Biochemist: The target is a bacterial acyltransferase: MWRGLFINWLASSPLLVNPVRASLMRLYGIRTTTNGIRPGCYFAGRDVVIGADTFVNYRCFFDGSAPIRIGKKCGIGMEVLFCTSTHIMGSATERAGHVNPQPITVGDGCWIGARSVILPGVTIGDGCVIGAGAVVNKDCAPNGMYAGVPARRVKELPVED

The starting nanobody, numbered sequentially along its chain, is: QVQLVESGGGLVQAGGSLRLSCAASGSIGRILIAGWYRQAPGKQRELVAAILSDGSIYYADSVKGRFTISRDNAKNTVYLQMNSLKPGDTAVYYCNLRLLGYYDSERYWGQGTQVTVSS

Predicted structure:
């Protein structure tokens, strides 16, 4: 209880410089070497890994009901939602059936556009660009630009560069 | 530590076939993405084919219908069946695995195997 207040109220405060915020988040249990986490991010669970040199912009939401893994040198836009919570689809009288959280993995060097939604169980390959406002409901093969609702591969990107 | 060993490359005439194998050794976690890349002389490395964690398969447009990627989980081996080979398929082929890591994403590359397609 008090740990959630610590991470989501105190550590997320805009009054803290980024390195102090990152240090408090590590104390809470977020596994990261980056200091580039902006204010206002919410962590519903602690099983979150954020790779080296990744930048996380304002007010991102990390569900964390199953593992979230984000690689190195990613740019995470503001208000990105990493949703690991889901349900097995139930009957017409209760569509949200048994809980079935699924992990999210983001590779290295990805650029996740602002206000995109990453759905449970999605793996995003290395070097992907996710367009702003996209809803990613399927795995993304490396080095592609994905956009839209639902997100689809719209452009091939170079593997090295 | 995981090591990847590629095999199956060589010289083949246009229209022929080769099967590349990539065997993973060591303590291997869950494979998230298994893929084949290639790099021709003077060109940038490109993704040829990948098997994703949800079971979907990606092929580059240049190889669709001719190449088939597969894996054998019991042997921790990834295959690339290359049929109807063309001189433009000449390249060094690299296996790549992305594994679920404890701290960061874990990406492993093989050393590469040469494929040469003569006209």
């Amino acid at each position: 209880m008090w740990r959630g207040l610590f991470i989501n109220w105190l550590a997320s405060s805009p009054l803290l410089v980024n390195p102090v915020r990152a240090s408090l988040m590590r104390l809470y249990g977020i596994r990261t070497t980056t200091n580039g986490i902006r204010p206002g991010c919410y962590f519903a669970g602690r099983d979150v890994v954020i790779g080296a040199d990744t930048f996380v912009n304002y007010r991102c939401f990390f569900d964390g009901s199953a593992p979230i893994r984000i690689g190195k040198k990613c740019g995470i836009g503001m208000e990105v939602l990493f949703c690991t919570s889901t349900h097995i689809m139930g009957s017409a009288t209760e569509r949200a059936g048994h809980v079935n959280p699924q992990p999210i993995t983001v590779g290295d060097g990805c650029w996740i556009g602002a206000r995109s939604v990453i759905l449970p169980g999605v793996t995003i390959g290395d070097g992907c660009v996710i367009g702003a406002g996209a809803v990613v409901n399927k795995d993304c093969a490396p080095n592609g630009m994905y956009a839209g609702v639902p997100a689809r591969r719209v452009k091939e990107l170079p593997v090295e560069d | 530590q995981v090591q990847l060993v590629e095999s199956g490359g060589g010289l083949v005439q246009a229209g022929g076939s080769l099967r590349l194998s990539c065997a993973a050794s060591g303590s291997i976690g869950r494979i998230l993405i298994a893929g084949w890349y290639r790099q021709a002389p003077g060109k940038q490395r490109e993704l040829v084919a990948a098997i994703l964690s949800d079971g979907s398969i990606y092929y580059a447009d240049s190889v669709k219908g001719r190449f088939t990627i597969s894996r054998d989980n019991a042997k921790n081996t990834v295959y690339l069946q290359m049929n109807s080979l063309k001189p433009g398929d000449t390249a060094v082929y690299y296996c790549n695995l992305r594994l679920l890591g404890y701290y960061d994403s874990e990406r492993y590359w093989g050393q590469g195997t040469q494929v040469t397609v003569s006209s």

Structural biologist: All structures and binding changes here are computed predictions, and none has been checked by experiment.

Biochemist: What verdict would you give the nanobody mutant L32G+S53D for binding the target?

Structural biologist: Unfavourable; predicted binding goes down. In CDR1, glycine gives up L32's packing against target T105. In CDR2, D53 keeps a backbone hydrogen bond to target D139 but loses the serine's bonds to T123 and D139. Lost packing or an extra negative charge near D139 could be responsible. The starting sequence remains the working design.

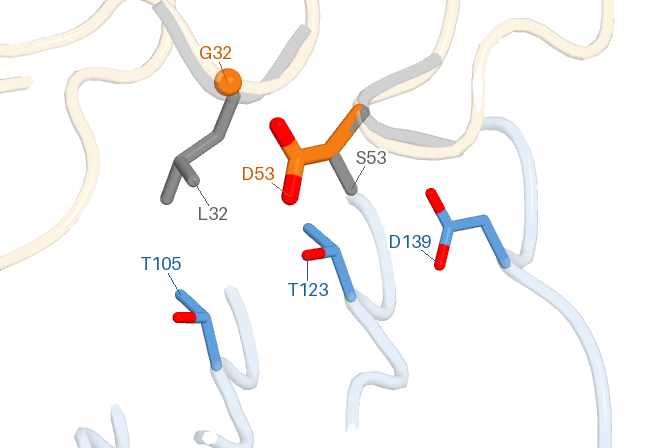
L32G+S53D with target T105, T123 and D139, old side chains in gray, new in orange and target residues in blue. Here and below, any dashes link polar atoms that lie close in one sampled model; the description keeps to bonds found in a majority of the models.

Biochemist: Sort I33S+R98K into one of three bins: stronger binder, weaker binder, or no change.

Structural biologist: A far weaker binder, by prediction. I33 in CDR1 rests against target T123 and P142, while R98 in CDR3 forms salt bridges with target D108 and D126. Serine offers less nonpolar surface and lysine fewer hydrogen-bonding options, but the mutant has no reliable pose, and neither swap can be singled out.

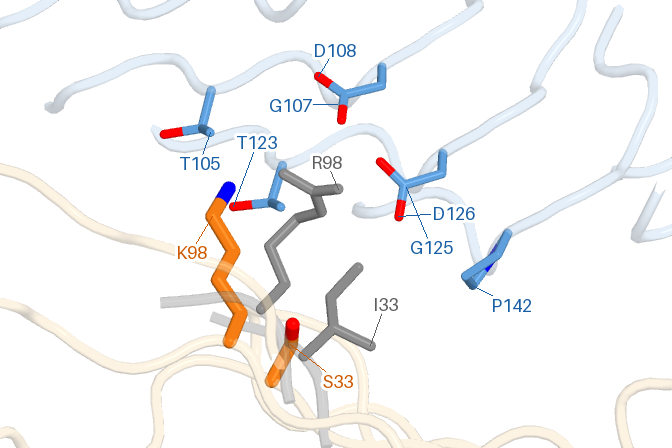
I33S+R98K laid onto the earlier pose, with target D108, T123, D126 and P142.

Biochemist: Is complex formation favoured or disfavoured by D54S?

Structural biologist: Disfavoured, in the model. D54 in CDR2 packs against target D139 and makes backbone-mediated hydrogen bonds with it, despite their like charges. Serine still bonds to D139, and binder S56 joins in, but neighbouring S53 loses both its bonds there. I infer that aspartate supports a loop arrangement worth more than the repulsion costs.

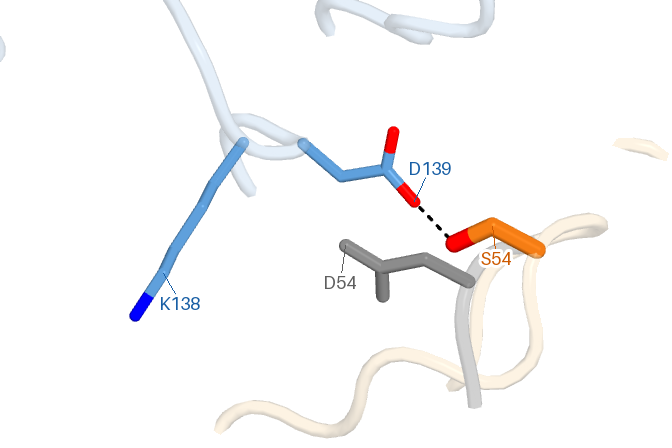
D54S with target K138 and D139.

Biochemist: Assess whether I33V+D54I damages binding.

Structural biologist: It does; predicted binding suffers badly, and the nanobody cannot be placed with confidence. Valine shortens the side chain that meets target T123 and P142, while isoleucine removes the polar group beside target D139. Either or both may matter.

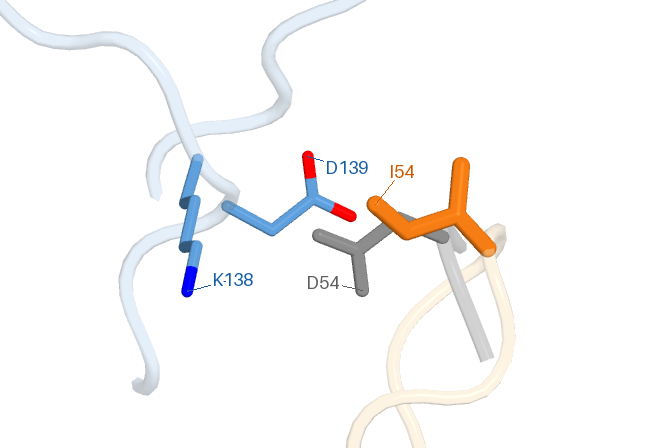
D54I laid onto the earlier pose, with target K138 and D139.

Biochemist: Estimate whether L52W improves, impairs, or maintains binding.

Structural biologist: It is predicted to impair it severely. L52 in CDR2 lies against target D139 and A141. No dependable pose emerges with tryptophan, perhaps because its rigid double ring is too bulky there.

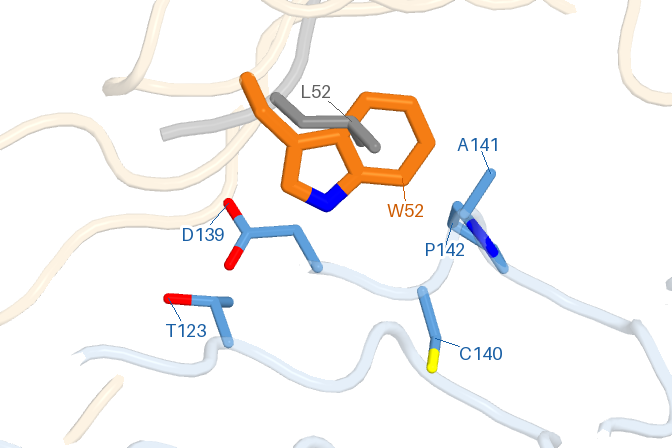
L52W laid onto the earlier pose, with target T123, D139, A141 and P142.

Biochemist: What is your verdict on Y58L?

Structural biologist: Unfavourable; computed binding goes down. Y58 in CDR2 packs against target A141 and R153 and hydrogen-bonds to E156. Leucine keeps the packing but cannot make that bond, which probably contributes. Binder L47 also loses target P142, and binder S53 its bond to target T123.

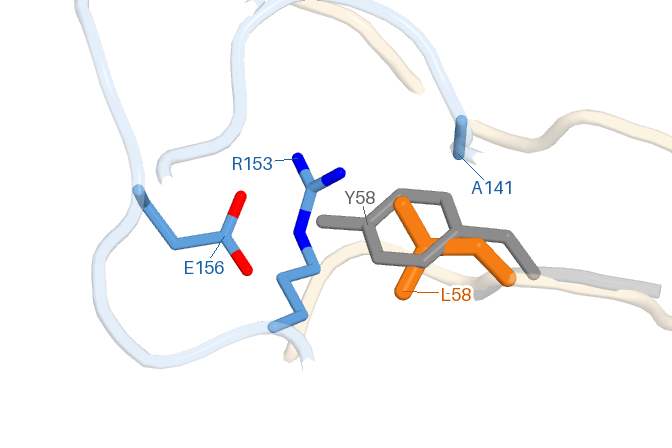
Y58L with target A141, R153 and E156.

Biochemist: Which bin takes Y102W: stronger, weaker, or no change?

Structural biologist: Essentially no predicted change. Either aromatic ring at this CDR3 position only grazes target R69, and the working design keeps tyrosine.

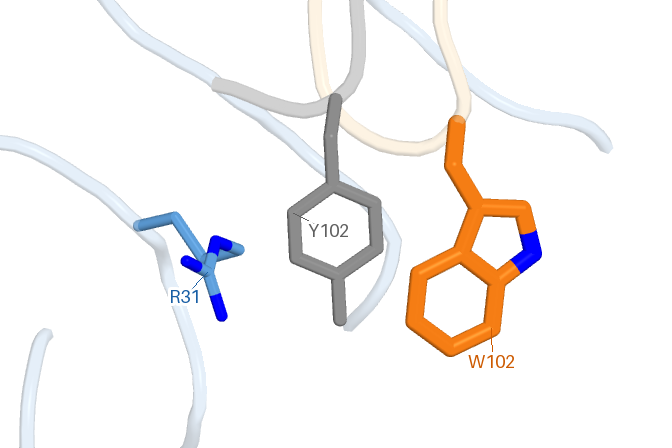
Y102W with target R31.

Biochemist: Does L52M favour or disfavour the complex?

Structural biologist: It favours it in the prediction, so M52 enters the working design. Methionine meets target D139 and A141 just as leucine does, while binder S53 loses its bond to target T123. Those contacts don't explain the gain, though a flexible, unbranched chain may fit more comfortably.

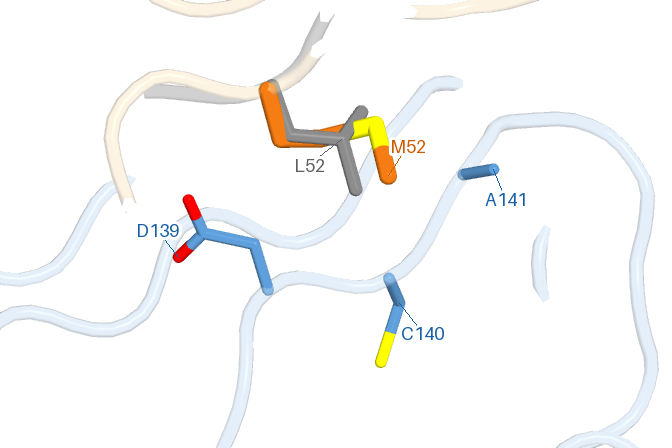
L52M with target D139, C140 and A141.

Biochemist: Does I33T+Y102K damage binding?

Structural biologist: It does; modelled binding suffers greatly, with no trustworthy pose. Threonine brings a hydroxyl where I33 packs against target T123 and P142, and lysine puts a positive charge near target R69. Every mutant altering I33 has fared very poorly, but each carries a second swap.

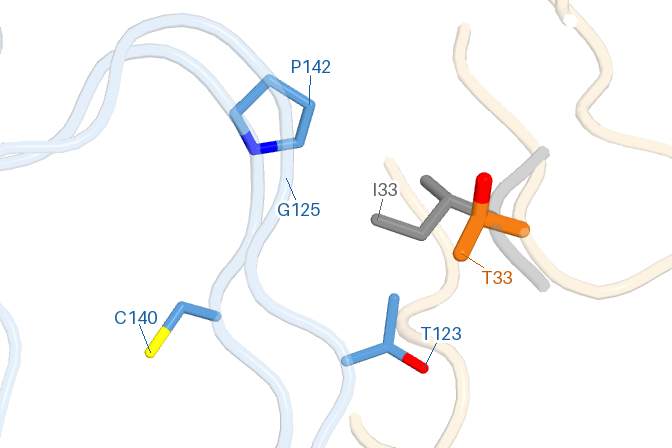
I33T laid onto the earlier pose, with target T123, G125, C140 and P142.

Biochemist: Would L32F+D54I improve, impair, or maintain binding?

Structural biologist: Likely impair it, according to the model. F32 extends its packing from target T105 to G107 and T123, but I54 hardly reaches target D139. Binder S53 loses its bonds to D139, and binder I33 its contact with T123. Gains elsewhere, including a bond from binder S56 to D139, apparently don't compensate. The CDR2 disruption resembles that of D54S.

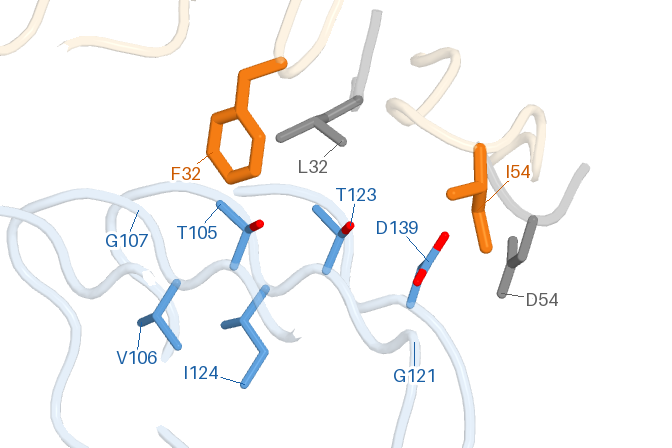
L32F+D54I with target T105, G107, T123 and D139.

Biochemist: What verdict does M52R+D104E get?

Structural biologist: Strongly unfavourable; predicted binding drops, and no convincing pose remains. Arginine puts a large charged group where M52 packs against target D139 and A141. D104 in CDR3 only brushes target R69, so I suspect position 52, although the pair doesn't isolate it.

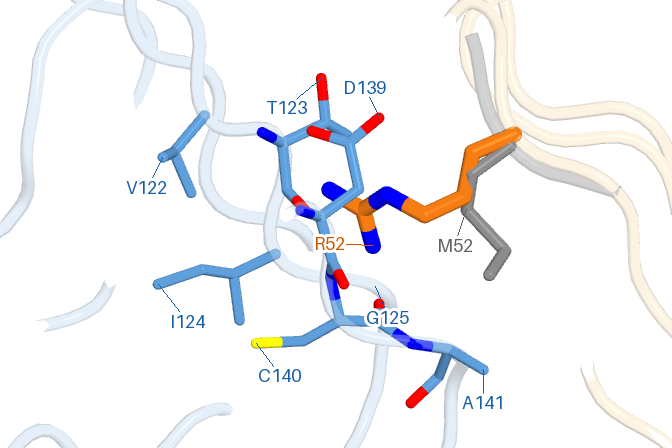
M52R laid onto the earlier pose, with target T123, D139 and A141.

Biochemist: Is L100R a stronger binder, a weaker binder, or no change?

Structural biologist: No real change is predicted, so leucine stays. L100 in CDR3 skims target R69 and T105, and arginine skims target P103 and T105. Neither seems engaged enough to matter.

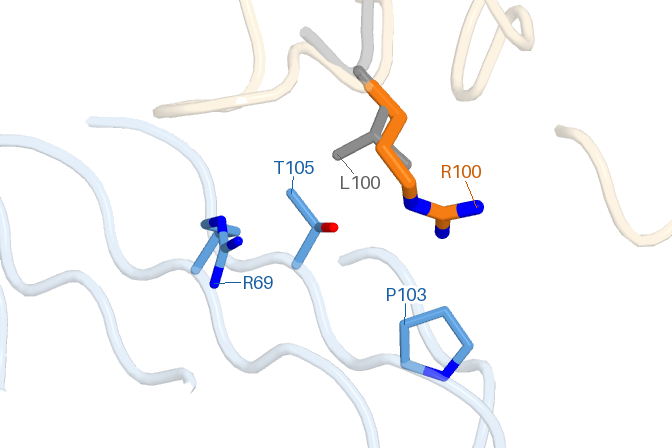
L100R with target R69, P103 and T105.

Biochemist: Is complex formation favoured or disfavoured by S56L+Y103F?

Structural biologist: Heavily disfavoured in the prediction, and the pose changes. In the working design, S56 in CDR2 lightly touches target D139, while Y103 in CDR3 packs against target R31 and makes a backbone hydrogen bond to R69. In the mutant, L56 lies on target D47, V49 and P67, and F103 just reaches target A141 and P142. Which swap drives the move is unclear.

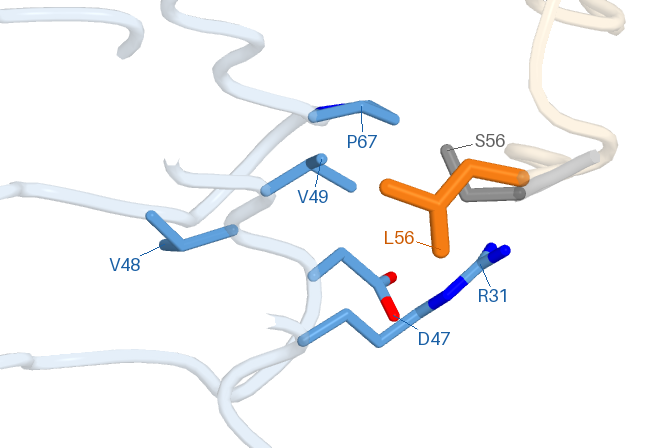
S56L with the old binder laid onto the new pose, beside target D47, V49 and P67.

Biochemist: Assess whether Y58I damages binding.

Structural biologist: It does; expected binding suffers severely. Like leucine, isoleucine keeps target A141 and R153 but loses E156, and framework L47 again parts from target P142. Both swaps suggest that tyrosine's reach and hydroxyl matter, though the contacts don't clearly explain the larger drop here.

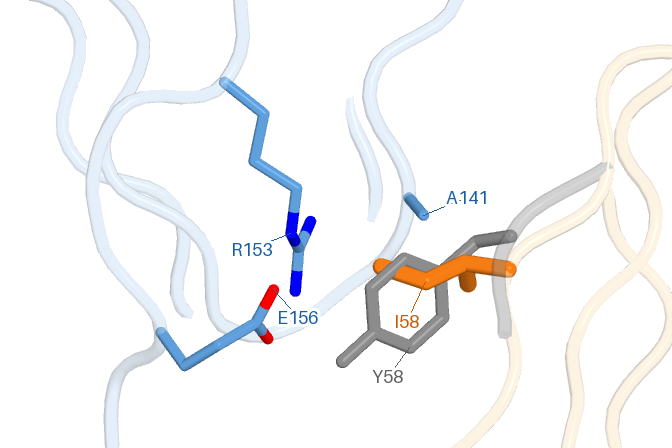
Y58I with target A141, R153 and E156.

Biochemist: Estimate whether Y102G improves, impairs, or maintains binding.

Structural biologist: It is predicted to impair it greatly, leaving no reliable pose. Y102's faint contact with target R69 cannot account for that. Since tryptophan is tolerated, a large side chain may support the shape of CDR3, which glycine would loosen.

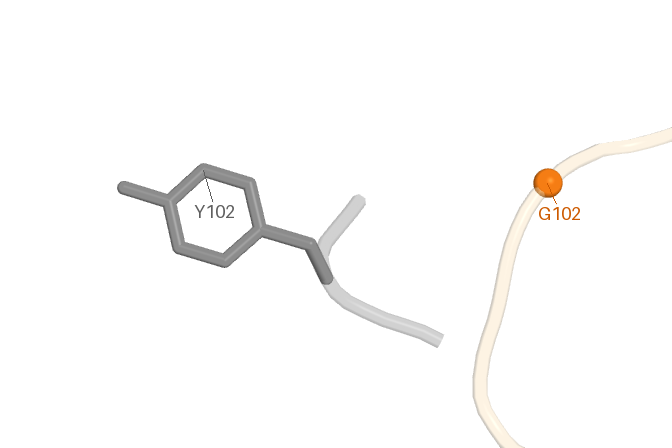
Y102G laid onto the earlier pose, with no target residue near enough to draw.

Biochemist: What verdict would you give D54W?

Structural biologist: Very unfavourable; computed binding falls sharply. Tryptophan leaves target D139 for target P103. Despite some new contacts elsewhere, binder S53 again loses its bonds to D139, and binder Y58 stops packing against target E156. This fits the idea that D54 organises CDR2.

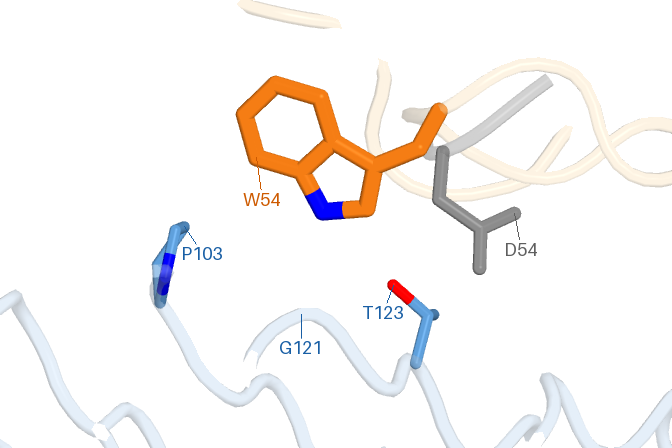
D54W with the old binder laid onto the new pose, beside target P103, G121 and T123.

Biochemist: Sort S53G+R107K: stronger, weaker, or no change.

Structural biologist: A stronger predicted binder, and both swaps join the working design. G53 gives up the side-chain bond to target D139 but keeps the backbone one. In CDR3, R107 packs against and pairs with target D126, whereas K107 forms salt bridges with both D108 and D126. The added bridge plausibly helps, but neither swap appears alone.

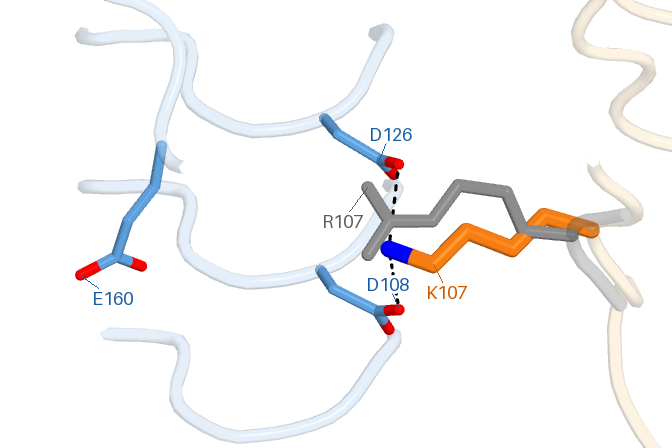
R107K with target D108, D126 and E160.

Biochemist: Is the complex favoured or disfavoured by R98M+Y103D?

Structural biologist: Favoured, by prediction, and both are kept. M98 trades the salt bridges to target D108 and D126 for packing against T123. D103 replaces tyrosine's contacts with target R31 and R69 with a salt bridge to R31. Binder K107 already pairs with both target aspartates, which may make R98 dispensable, though the credit cannot be divided.

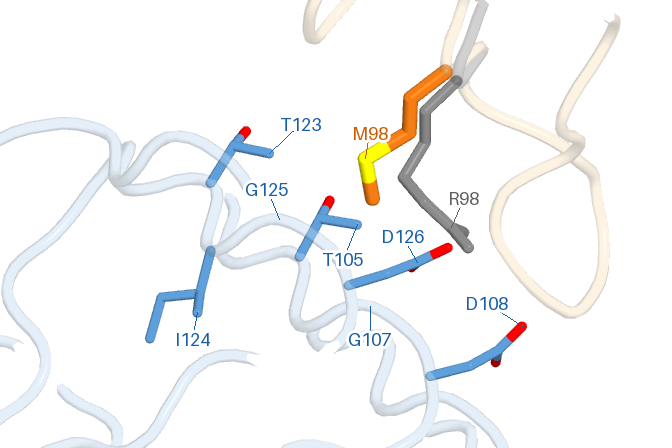
R98M with target D108, T123 and D126.

Biochemist: Which design comes out best overall?

Structural biologist: The one carrying L52M+S53G+R98M+Y103D+K107 in place of R107, with a confidently modelled interface and far better predicted binding than the start: QVQLVESGGGLVQAGGSLRLSCAASGSIGRILIAGWYRQAPGKQRELVAAIMGDGSIYYADSVKGRFTISRDNAKNTVYLQMNSLKPGDTAVYYCNLMLLGYDDSEKYWGQGTQVTVSS

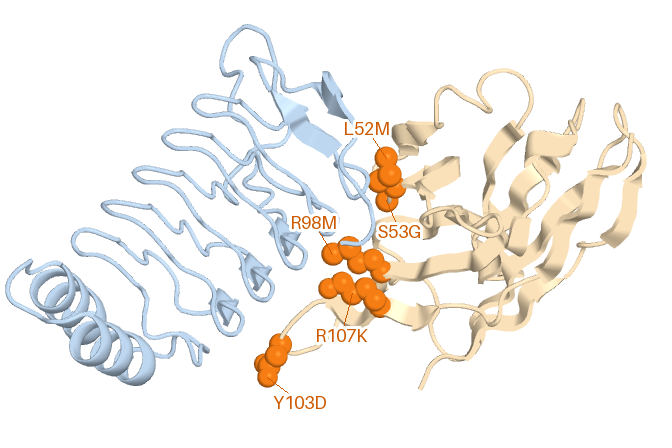
The whole final complex, target pale blue and binder pale orange, with side chains that differ from the start as orange spheres.

Biochemist: What does this target want from a binder?

Structural biologist: The predictions favour a CDR2 fitted closely to the target loop around D139 and A141. That means flexible, nonpolar methionine at 52, a backbone hydrogen bond from 53, aspartate at 54 despite the like charge, and tyrosine at 58 to reach target E156.

They also favour nonpolar packing, with binder L32, I33 and M98 across target T105, T123 and P142, and framework Y37 and L47 against target V159 and P142. Complementary charges complete the site: binder K107 with target D108 and D126, and binder D103 with target R31. The evidence here is less direct, since these CDR positions change only in pairs and the framework is never varied.

The predictions argue against replacing D54, putting tryptophan at 52, leucine or isoleucine at 58, or glycine at 102. More tentatively, they discourage arginine at 52 and smaller or polar side chains at 33.